Researcher: The target is a UPF0033 domain-containing protein from Alphaproteobacteria.

Target sequence: MTQIPSFDYRGLKCPLPVLKARRALSQLTAGQEAEFLADDPASPLDMSHFCEAEGHHLASSDEVDGYFVYHIIKGDKA

Starting nanobody: QVQLVESGGGLVQAGGSLRLSCAASGSISFVYSEGWYRQAPGKQRELVATISFAGITEYADSVKGRFTISRDNAKNTVYLQMNSLKPEDTAVYYCRHIIYDDEDEYDYWGQGTQVTVSS

A model of the two together, with the target as the first chain:
């Protein structure tokens, strides 16, 4: 079982979860997956747009008990 | 740093149209919000329109249905299309960008462009 890195950005206001996710993904290679947690209600739209704009794949987006869990696969474009 | 340059202002008859442009130049890292504000003589500066990073637009009630904000990320330019102009739209229009460099927030303003609507 391959463990993917997990980054907890709960408590941070947008756009900070996106900015931190962008930096975390810049340290990965294309095809690698990472998990991100956030609880700002604006984060689903910001994360979706970020992935589309920078060429990442938003593999899943789940709401869990007042926060969100994102799985993002780093694309080639970044 | 970042410079914002507005253009497209001028004198127009009521009912007419203008398109404002705001070109951003310099060290542009992460643009989180772009918008237009206006200030008429003797009044406080007021919000006209904004567009967020995610593409969510917001408008002042007084301009809804008449004004449209849009952006061209390739040109680092944001636009305000102003239709059905009224004399009460007369003001200096300012471009504003909220830009993040790393986690630091910076608030940039243009110099303003005059819009005058004659009745």
């Amino acid at each position: 079982m391959t463990q993917i890195p997990s980054f907890d950005y709960r408590g941070l206001k947008c756009p900070l979860p996106v900015l931190k996710a962008r930096r975390a993904l810049s340290q990965l290679t294309a095809g690698q997956e990472a998990e991100f947690l956030a609880d700002d209600p604006a984060s689903p739209l910001d994360m979706s747009h970020f992935c589309e704009a920078e060429g990442h794949h938003l593999a899943s987006s789940d709401e869990v008990d007042g926060y969100f869990v994102y799985h993002i696969i780093k694309g080639d474009k970044a | 740093q970042v410079q914002l340059v507005e253009s497209g202002g001028g004198l127009v008859q009521a009912g007419g149209s203008l398109r404002l442009s705001c070109a951003a130049s310099g060290s542009i890292s992460f643009v989180y919000s772009e918008g237009w504000y206006r200030q008429a003589p003797g009044k406080q500066r007021e919000l006209v329109a904004t567009i967020s990073f995610a593409g969510i637009t917001e408008y002042a009630d007084s301009v809804k249905g008449r004004f449209t904000i849009s952006r061209d990320n390739a040109k680092n330019t944001v636009y305000l299309q102003m239709n059905s102009l009224k004399p009460e739209d007369t003001a200096v229009y300012y471009c504003r960008h909220i830009i993040y460099d790393d986690e630091d927030e910076y608030d940039y303003w243009g110099q303003g462009t005059q819009v005058t609507v004659s009745s």

All structures and binding outcomes here are computed predictions, not measurements.

With residues numbered sequentially along each chain, what does p.Phe30Leu/p.Tyr32Ile do to the nanobody?

Modeller: It is predicted to bind worse. In the binder's CDR1, Phe30 lies against the target's Pro15, Val18, Leu19 and Arg22, while Tyr32 covers target Cys14 and Pro15 and hydrogen-bonds to Asp46. The variant has no reliable placement, perhaps because smaller aliphatic side chains cannot cover that surface or supply the bond.

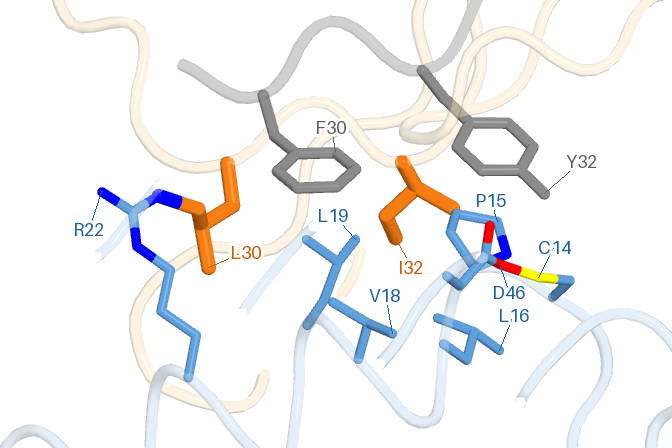
Binder changes p.Phe30Leu/p.Tyr32Ile near target Pro15, Leu19 and Asp46, with old side chains gray, new ones orange and target residues blue. Only one of the repeated predictions is pictured each time, with dashes for its possible hydrogen bonds; some don't hold up in repeat predictions, and the text doesn't count them.

Researcher: What about p.Phe30Lys/p.Phe53Trp?

Modeller: The calculation disfavors it. Binder Phe53, in CDR2, rests on the target helix at Asp46, His49 and Phe50, with a backbone hydrogen bond to His49. No clear binding mode remains. Tryptophan may be too bulky there, or lysine may suit the nonpolar patch beside target Arg22 poorly.

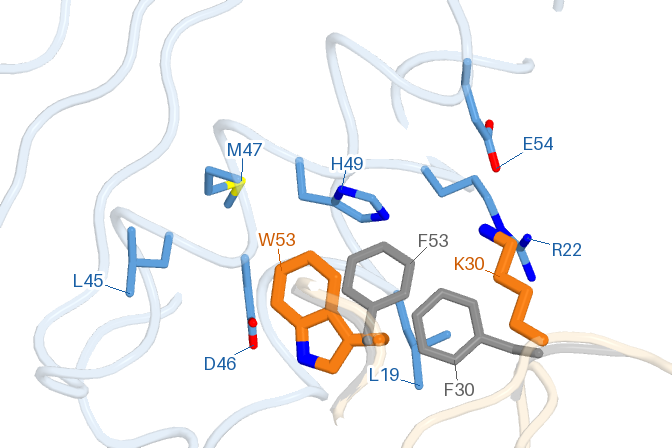
Changes p.Phe30Lys/p.Phe53Trp, overlaid on the parent's pose near target Leu19, Arg22 and His49.

Researcher: And p.Phe30His/p.Asp102Arg?

Modeller: This is predicted to bind worse, with an uncertain pose. Histidine offers a more polar ring to a largely hydrophobic patch. Binder Asp102, in CDR3, only grazes target Leu19, but its charge reversal could also contribute.

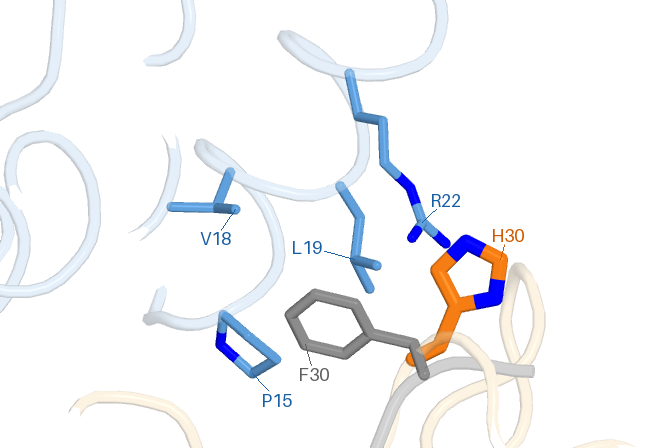
Change p.Phe30His, overlaid on the parent's pose beside target Pro15, Val18 and Leu19.

Researcher: How does p.Ser29Asp/p.Ile56Pro fare?

Modeller: It is predicted to bind far better and becomes the parent sequence. Binder Ser29 hardly reaches target Arg22, whereas aspartate forms a salt bridge with it. Binder Pro56 settles against target Leu45, which isoleucine only brushes, and may also stiffen CDR2. Together these gains seem to outweigh the loss of binder Tyr32's hydrogen bond to target Asp46.

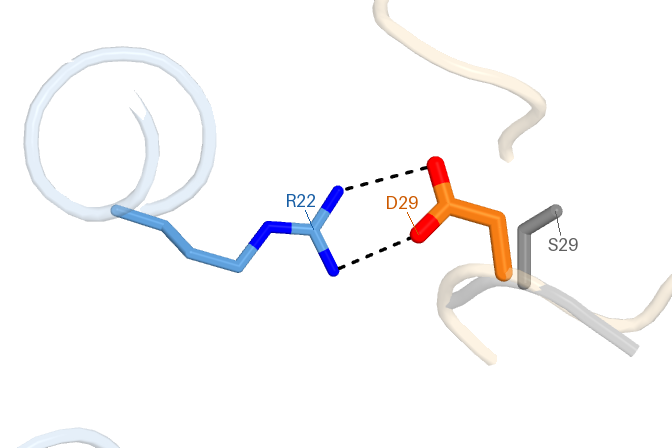
Change p.Ser29Asp beside target Arg22.

Researcher: What comes of p.Asp29Gln/p.Phe30Trp?

Modeller: It is strongly disfavored by the calculation, which finds no dependable pose. Neutral glutamine cannot keep the salt bridge to target Arg22, and tryptophan may crowd target Pro15, Val18 and Leu19, where phenylalanine fits.

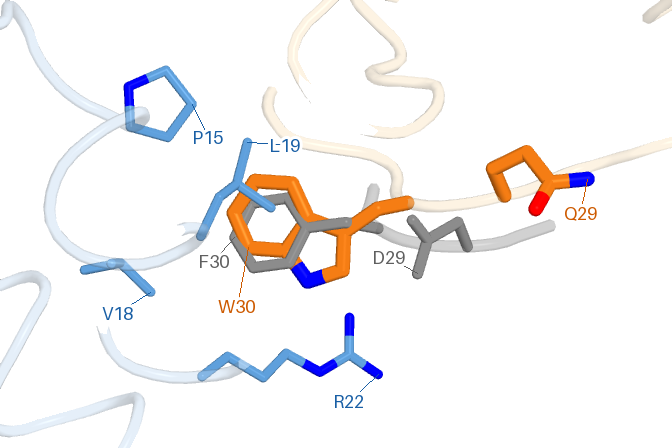
Changes p.Asp29Gln/p.Phe30Trp with target Pro15, Val18, Leu19 and Arg22.

Researcher: And p.Phe53Leu/p.Glu103Ile?

Modeller: That variant is predicted to bind much worse. In the parent sequence, Phe53 contacts target Val18, Asp46, His49 and Phe50, while binder Glu103 lies against target Leu16 and Lys20 and pairs with the charges of Lys20 and Arg23. Losing the ring, the charge or both may explain why its placement is unresolved.

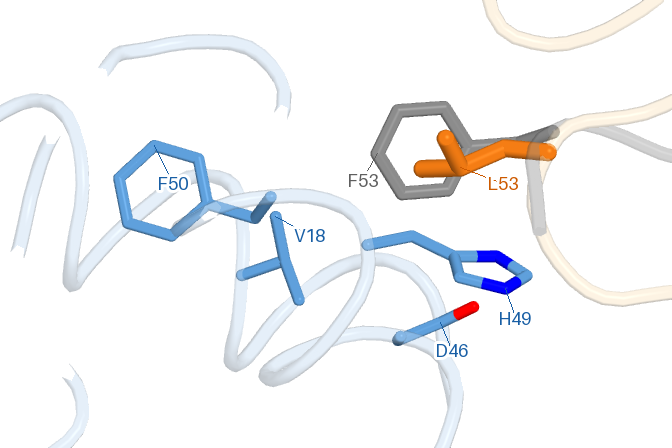
Change p.Phe53Leu among target Val18, Asp46, His49 and Phe50.

Researcher: What does p.Phe53Tyr/p.Tyr100Arg do?

Modeller: The calculation heavily disfavors it and leaves the pose in doubt. Binder Tyr100 covers target Pro15 and Leu19, a nonpolar surface that probably suits charged arginine poorly. Position 53 gains only a hydroxyl, though this step cannot separate the two effects.

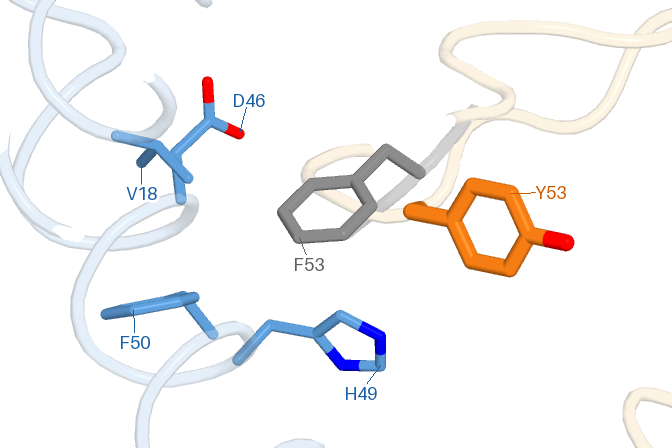
Change p.Phe53Tyr, overlaid on the parent's pose near target His49 and Phe50.

Researcher: How about p.Tyr32Thr/p.Pro56Leu?

Modeller: It is predicted to bind far worse, with no settled pose. Threonine is probably too short to replace the ring over target Cys14 and Pro15, and leucine gives up proline's backbone restraint next to target Leu45.

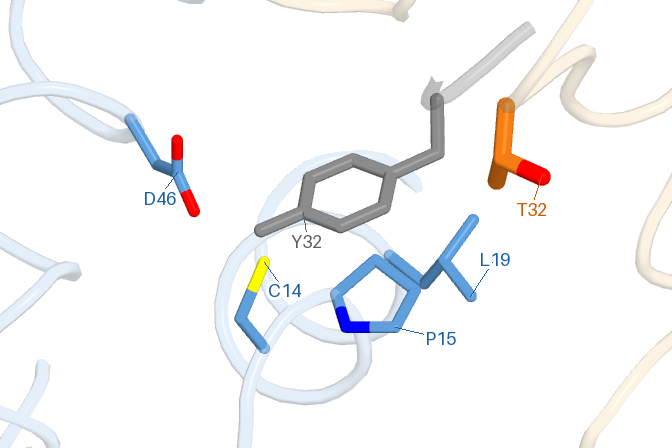
Change p.Tyr32Thr near target Cys14, Pro15 and Asp46.

Researcher: And p.Tyr32Trp/p.Phe53Tyr?

Modeller: This is favored by the calculation, and both changes enter the parent sequence. Binder Trp32 keeps the contacts with target Cys14 and Pro15 and extends to Asp46. Binder Tyr53 no longer rests on Asp46 but retains target Val18, His49, Phe50 and the backbone hydrogen bond. The broader ring at 32 may supply the gain, though it is not isolated. Since Tyr53 is tolerated here, Arg100 looks the likelier cause of the earlier loss.

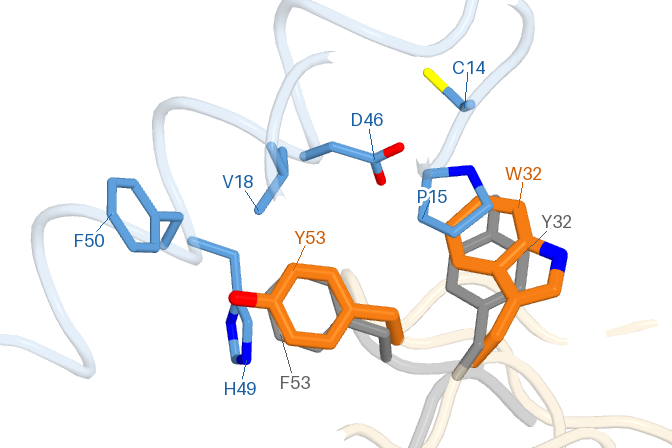
Changes p.Tyr32Trp/p.Phe53Tyr with target Cys14, Pro15, Asp46 and His49.

Researcher: What happens with p.Ala54Leu/p.Tyr100Phe?

Modeller: It is predicted to bind much worse and cannot be placed reliably. Binder Ala54 sits against target Leu45 and His49, where leucine may not fit. Phenylalanine keeps the ring at 100, but the missing hydroxyl could matter too.

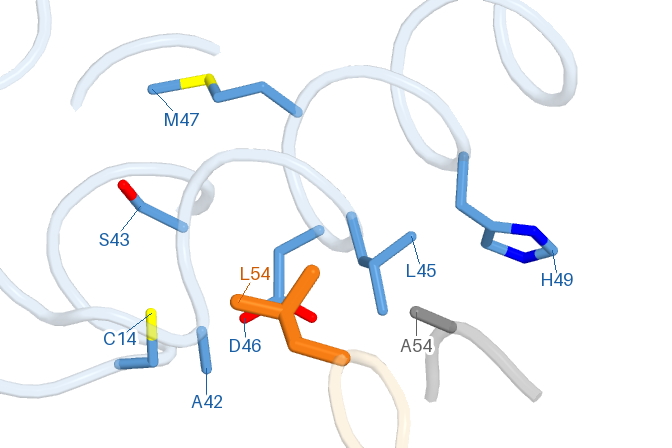
Change p.Ala54Leu, overlaid on the parent's pose by target Leu45, Asp46 and His49.

Researcher: And p.Phe30Leu/p.Tyr100Arg?

Modeller: The calculation strongly disfavors it, giving no trustworthy pose. Both changes remove rings that cover target Pro15 and Leu19, which suggests that this patch prefers broad aromatic contact.

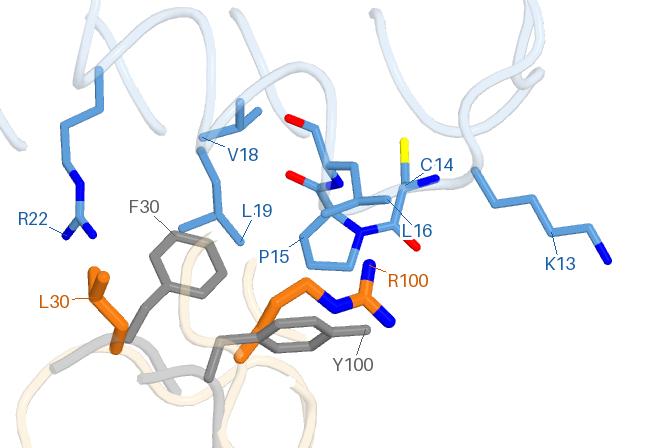
Changes p.Phe30Leu/p.Tyr100Arg, overlaid on the parent's pose around target Pro15 and Leu19.

Researcher: What about p.Asp29Asn/p.Phe30Leu?

Modeller: It is predicted to bind far worse. Asparagine has aspartate's shape without its charge, and the salt bridge with target Arg22 dwindles to a glancing contact. Binder Leu30 touches target Leu19 and Arg22 but loses Pro15 and Val18. Either loss could be responsible.

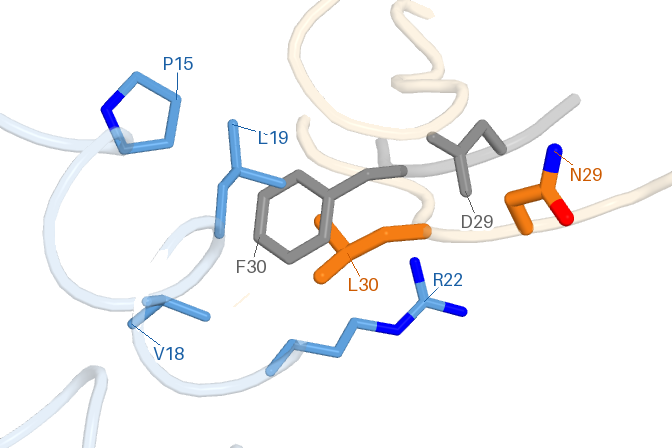
Changes p.Asp29Asn/p.Phe30Leu beside target Pro15, Val18, Leu19 and Arg22.

Researcher: How does p.Ser52Arg/p.Glu103Tyr fare?

Modeller: It is predicted to bind better and becomes the parent sequence. Binder Glu103 contacts target Leu16 and forms a salt bridge with Lys20. Tyrosine gives up that bridge but spreads across target Leu16, Leu19, Lys20 and Arg23, whose hydrocarbon portions plausibly suit a ring. Neither serine nor arginine at binder position 52 makes a lasting target contact, so the contacts do not explain any contribution it makes.

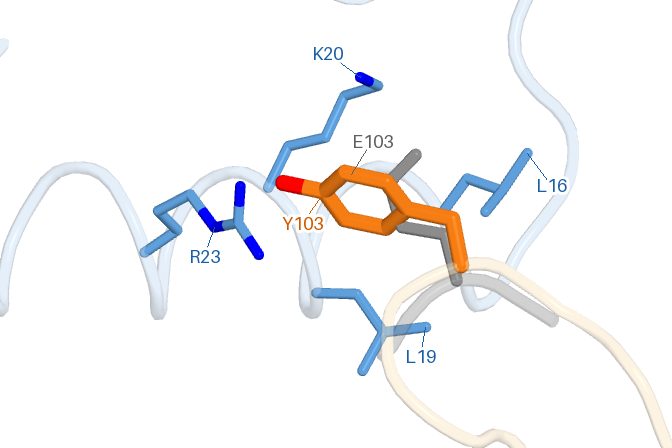
Change p.Glu103Tyr with target Leu16, Leu19, Lys20 and Arg23.

Researcher: And p.Trp32Tyr/p.Tyr103Ser?

Modeller: This step is heavily disfavored by the calculation. Binder Tyr32 keeps target Cys14 and Pro15 but loses Asp46, and binder Ser103 only skims target Leu16 and Lys20. Binder Tyr100 picks up contact with Leu16, apparently too little to compensate.

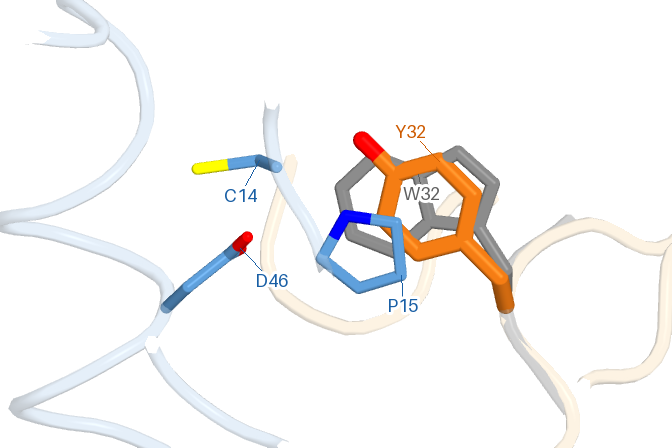
Change p.Trp32Tyr near target Cys14, Pro15 and Asp46.

Researcher: What does p.Ser33Val/p.Ile98Thr do?

Modeller: It is predicted to bind about equally well, so the parent sequence stays. Neither binder position touches the target consistently, before or after, which may be why the changes matter little.

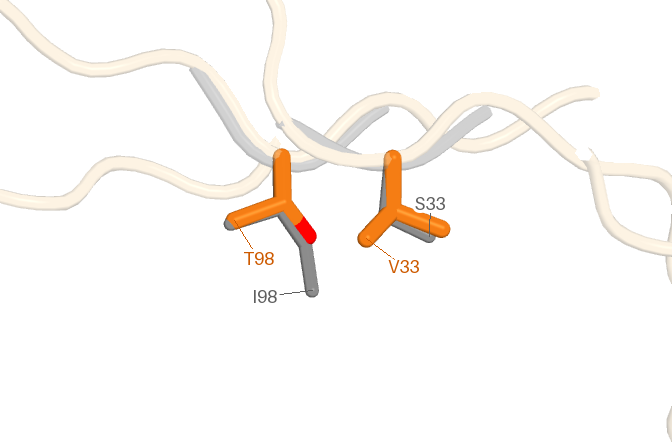
Changes p.Ser33Val/p.Ile98Thr, with no target residue close enough to draw.

Researcher: And p.Tyr100Ala/p.Asp102Gln?

Modeller: It is predicted to bind much worse, without a convincing pose. Alanine removes the ring over target Pro15 and Leu19. Binder Asp102 forms a salt bridge with target Arg23 in the current parent sequence, which glutamine cannot keep. Both losses may count.

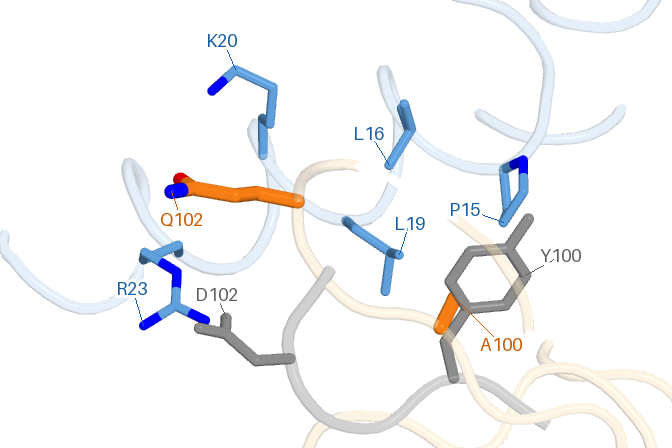
Changes p.Tyr100Ala/p.Asp102Gln near target Pro15, Leu19 and Arg23.

Researcher: Which design comes out best overall?

Modeller: It is the one carrying p.Ser29Asp/p.Tyr32Trp/p.Ser52Arg/p.Phe53Tyr/p.Ile56Pro/p.Glu103Tyr. It is predicted to bind far better than the start, with moderate confidence in the modelled interface.

Final sequence: QVQLVESGGGLVQAGGSLRLSCAASGSIDFVWSEGWYRQAPGKQRELVATIRYAGPTEYADSVKGRFTISRDNAKNTVYLQMNSLKPEDTAVYYCRHIIYDDYDEYDYWGQGTQVTVSS

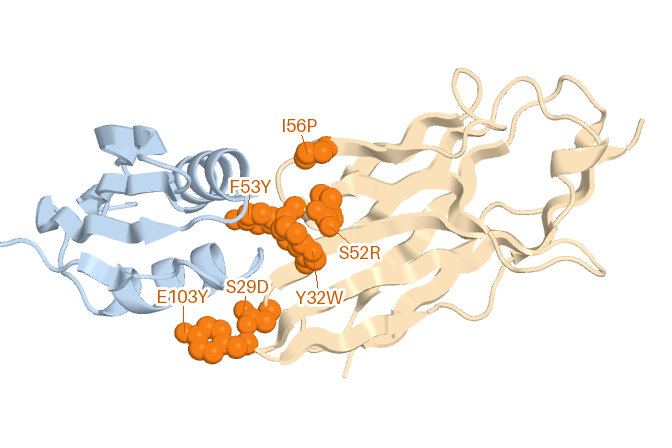
The final complex, with the target pale blue, the binder pale orange and side chains that differ from the start as orange spheres.

Researcher: What does this target want from a binder?

Modeller: The predictions favor aromatic cover of the target's surface around Pro15 and Leu19, supplied by binder Phe30, Trp32, Tyr100 and Tyr103. At its edge, they favor acidic binder residues, Asp29 and Asp102, facing target Arg22 and Arg23. Along the target helix bearing Leu45, His49 and Phe50, they favor tyrosine or phenylalanine at binder position 53, a small alanine at 54 and proline at 56.

They disfavor designs that replace binder Phe30, even with another ring, swap the other aromatics for small, aliphatic or positive side chains, neutralize those aspartates or enlarge Ala54. Because the changes come in pairs, each preference for a single position remains an inference.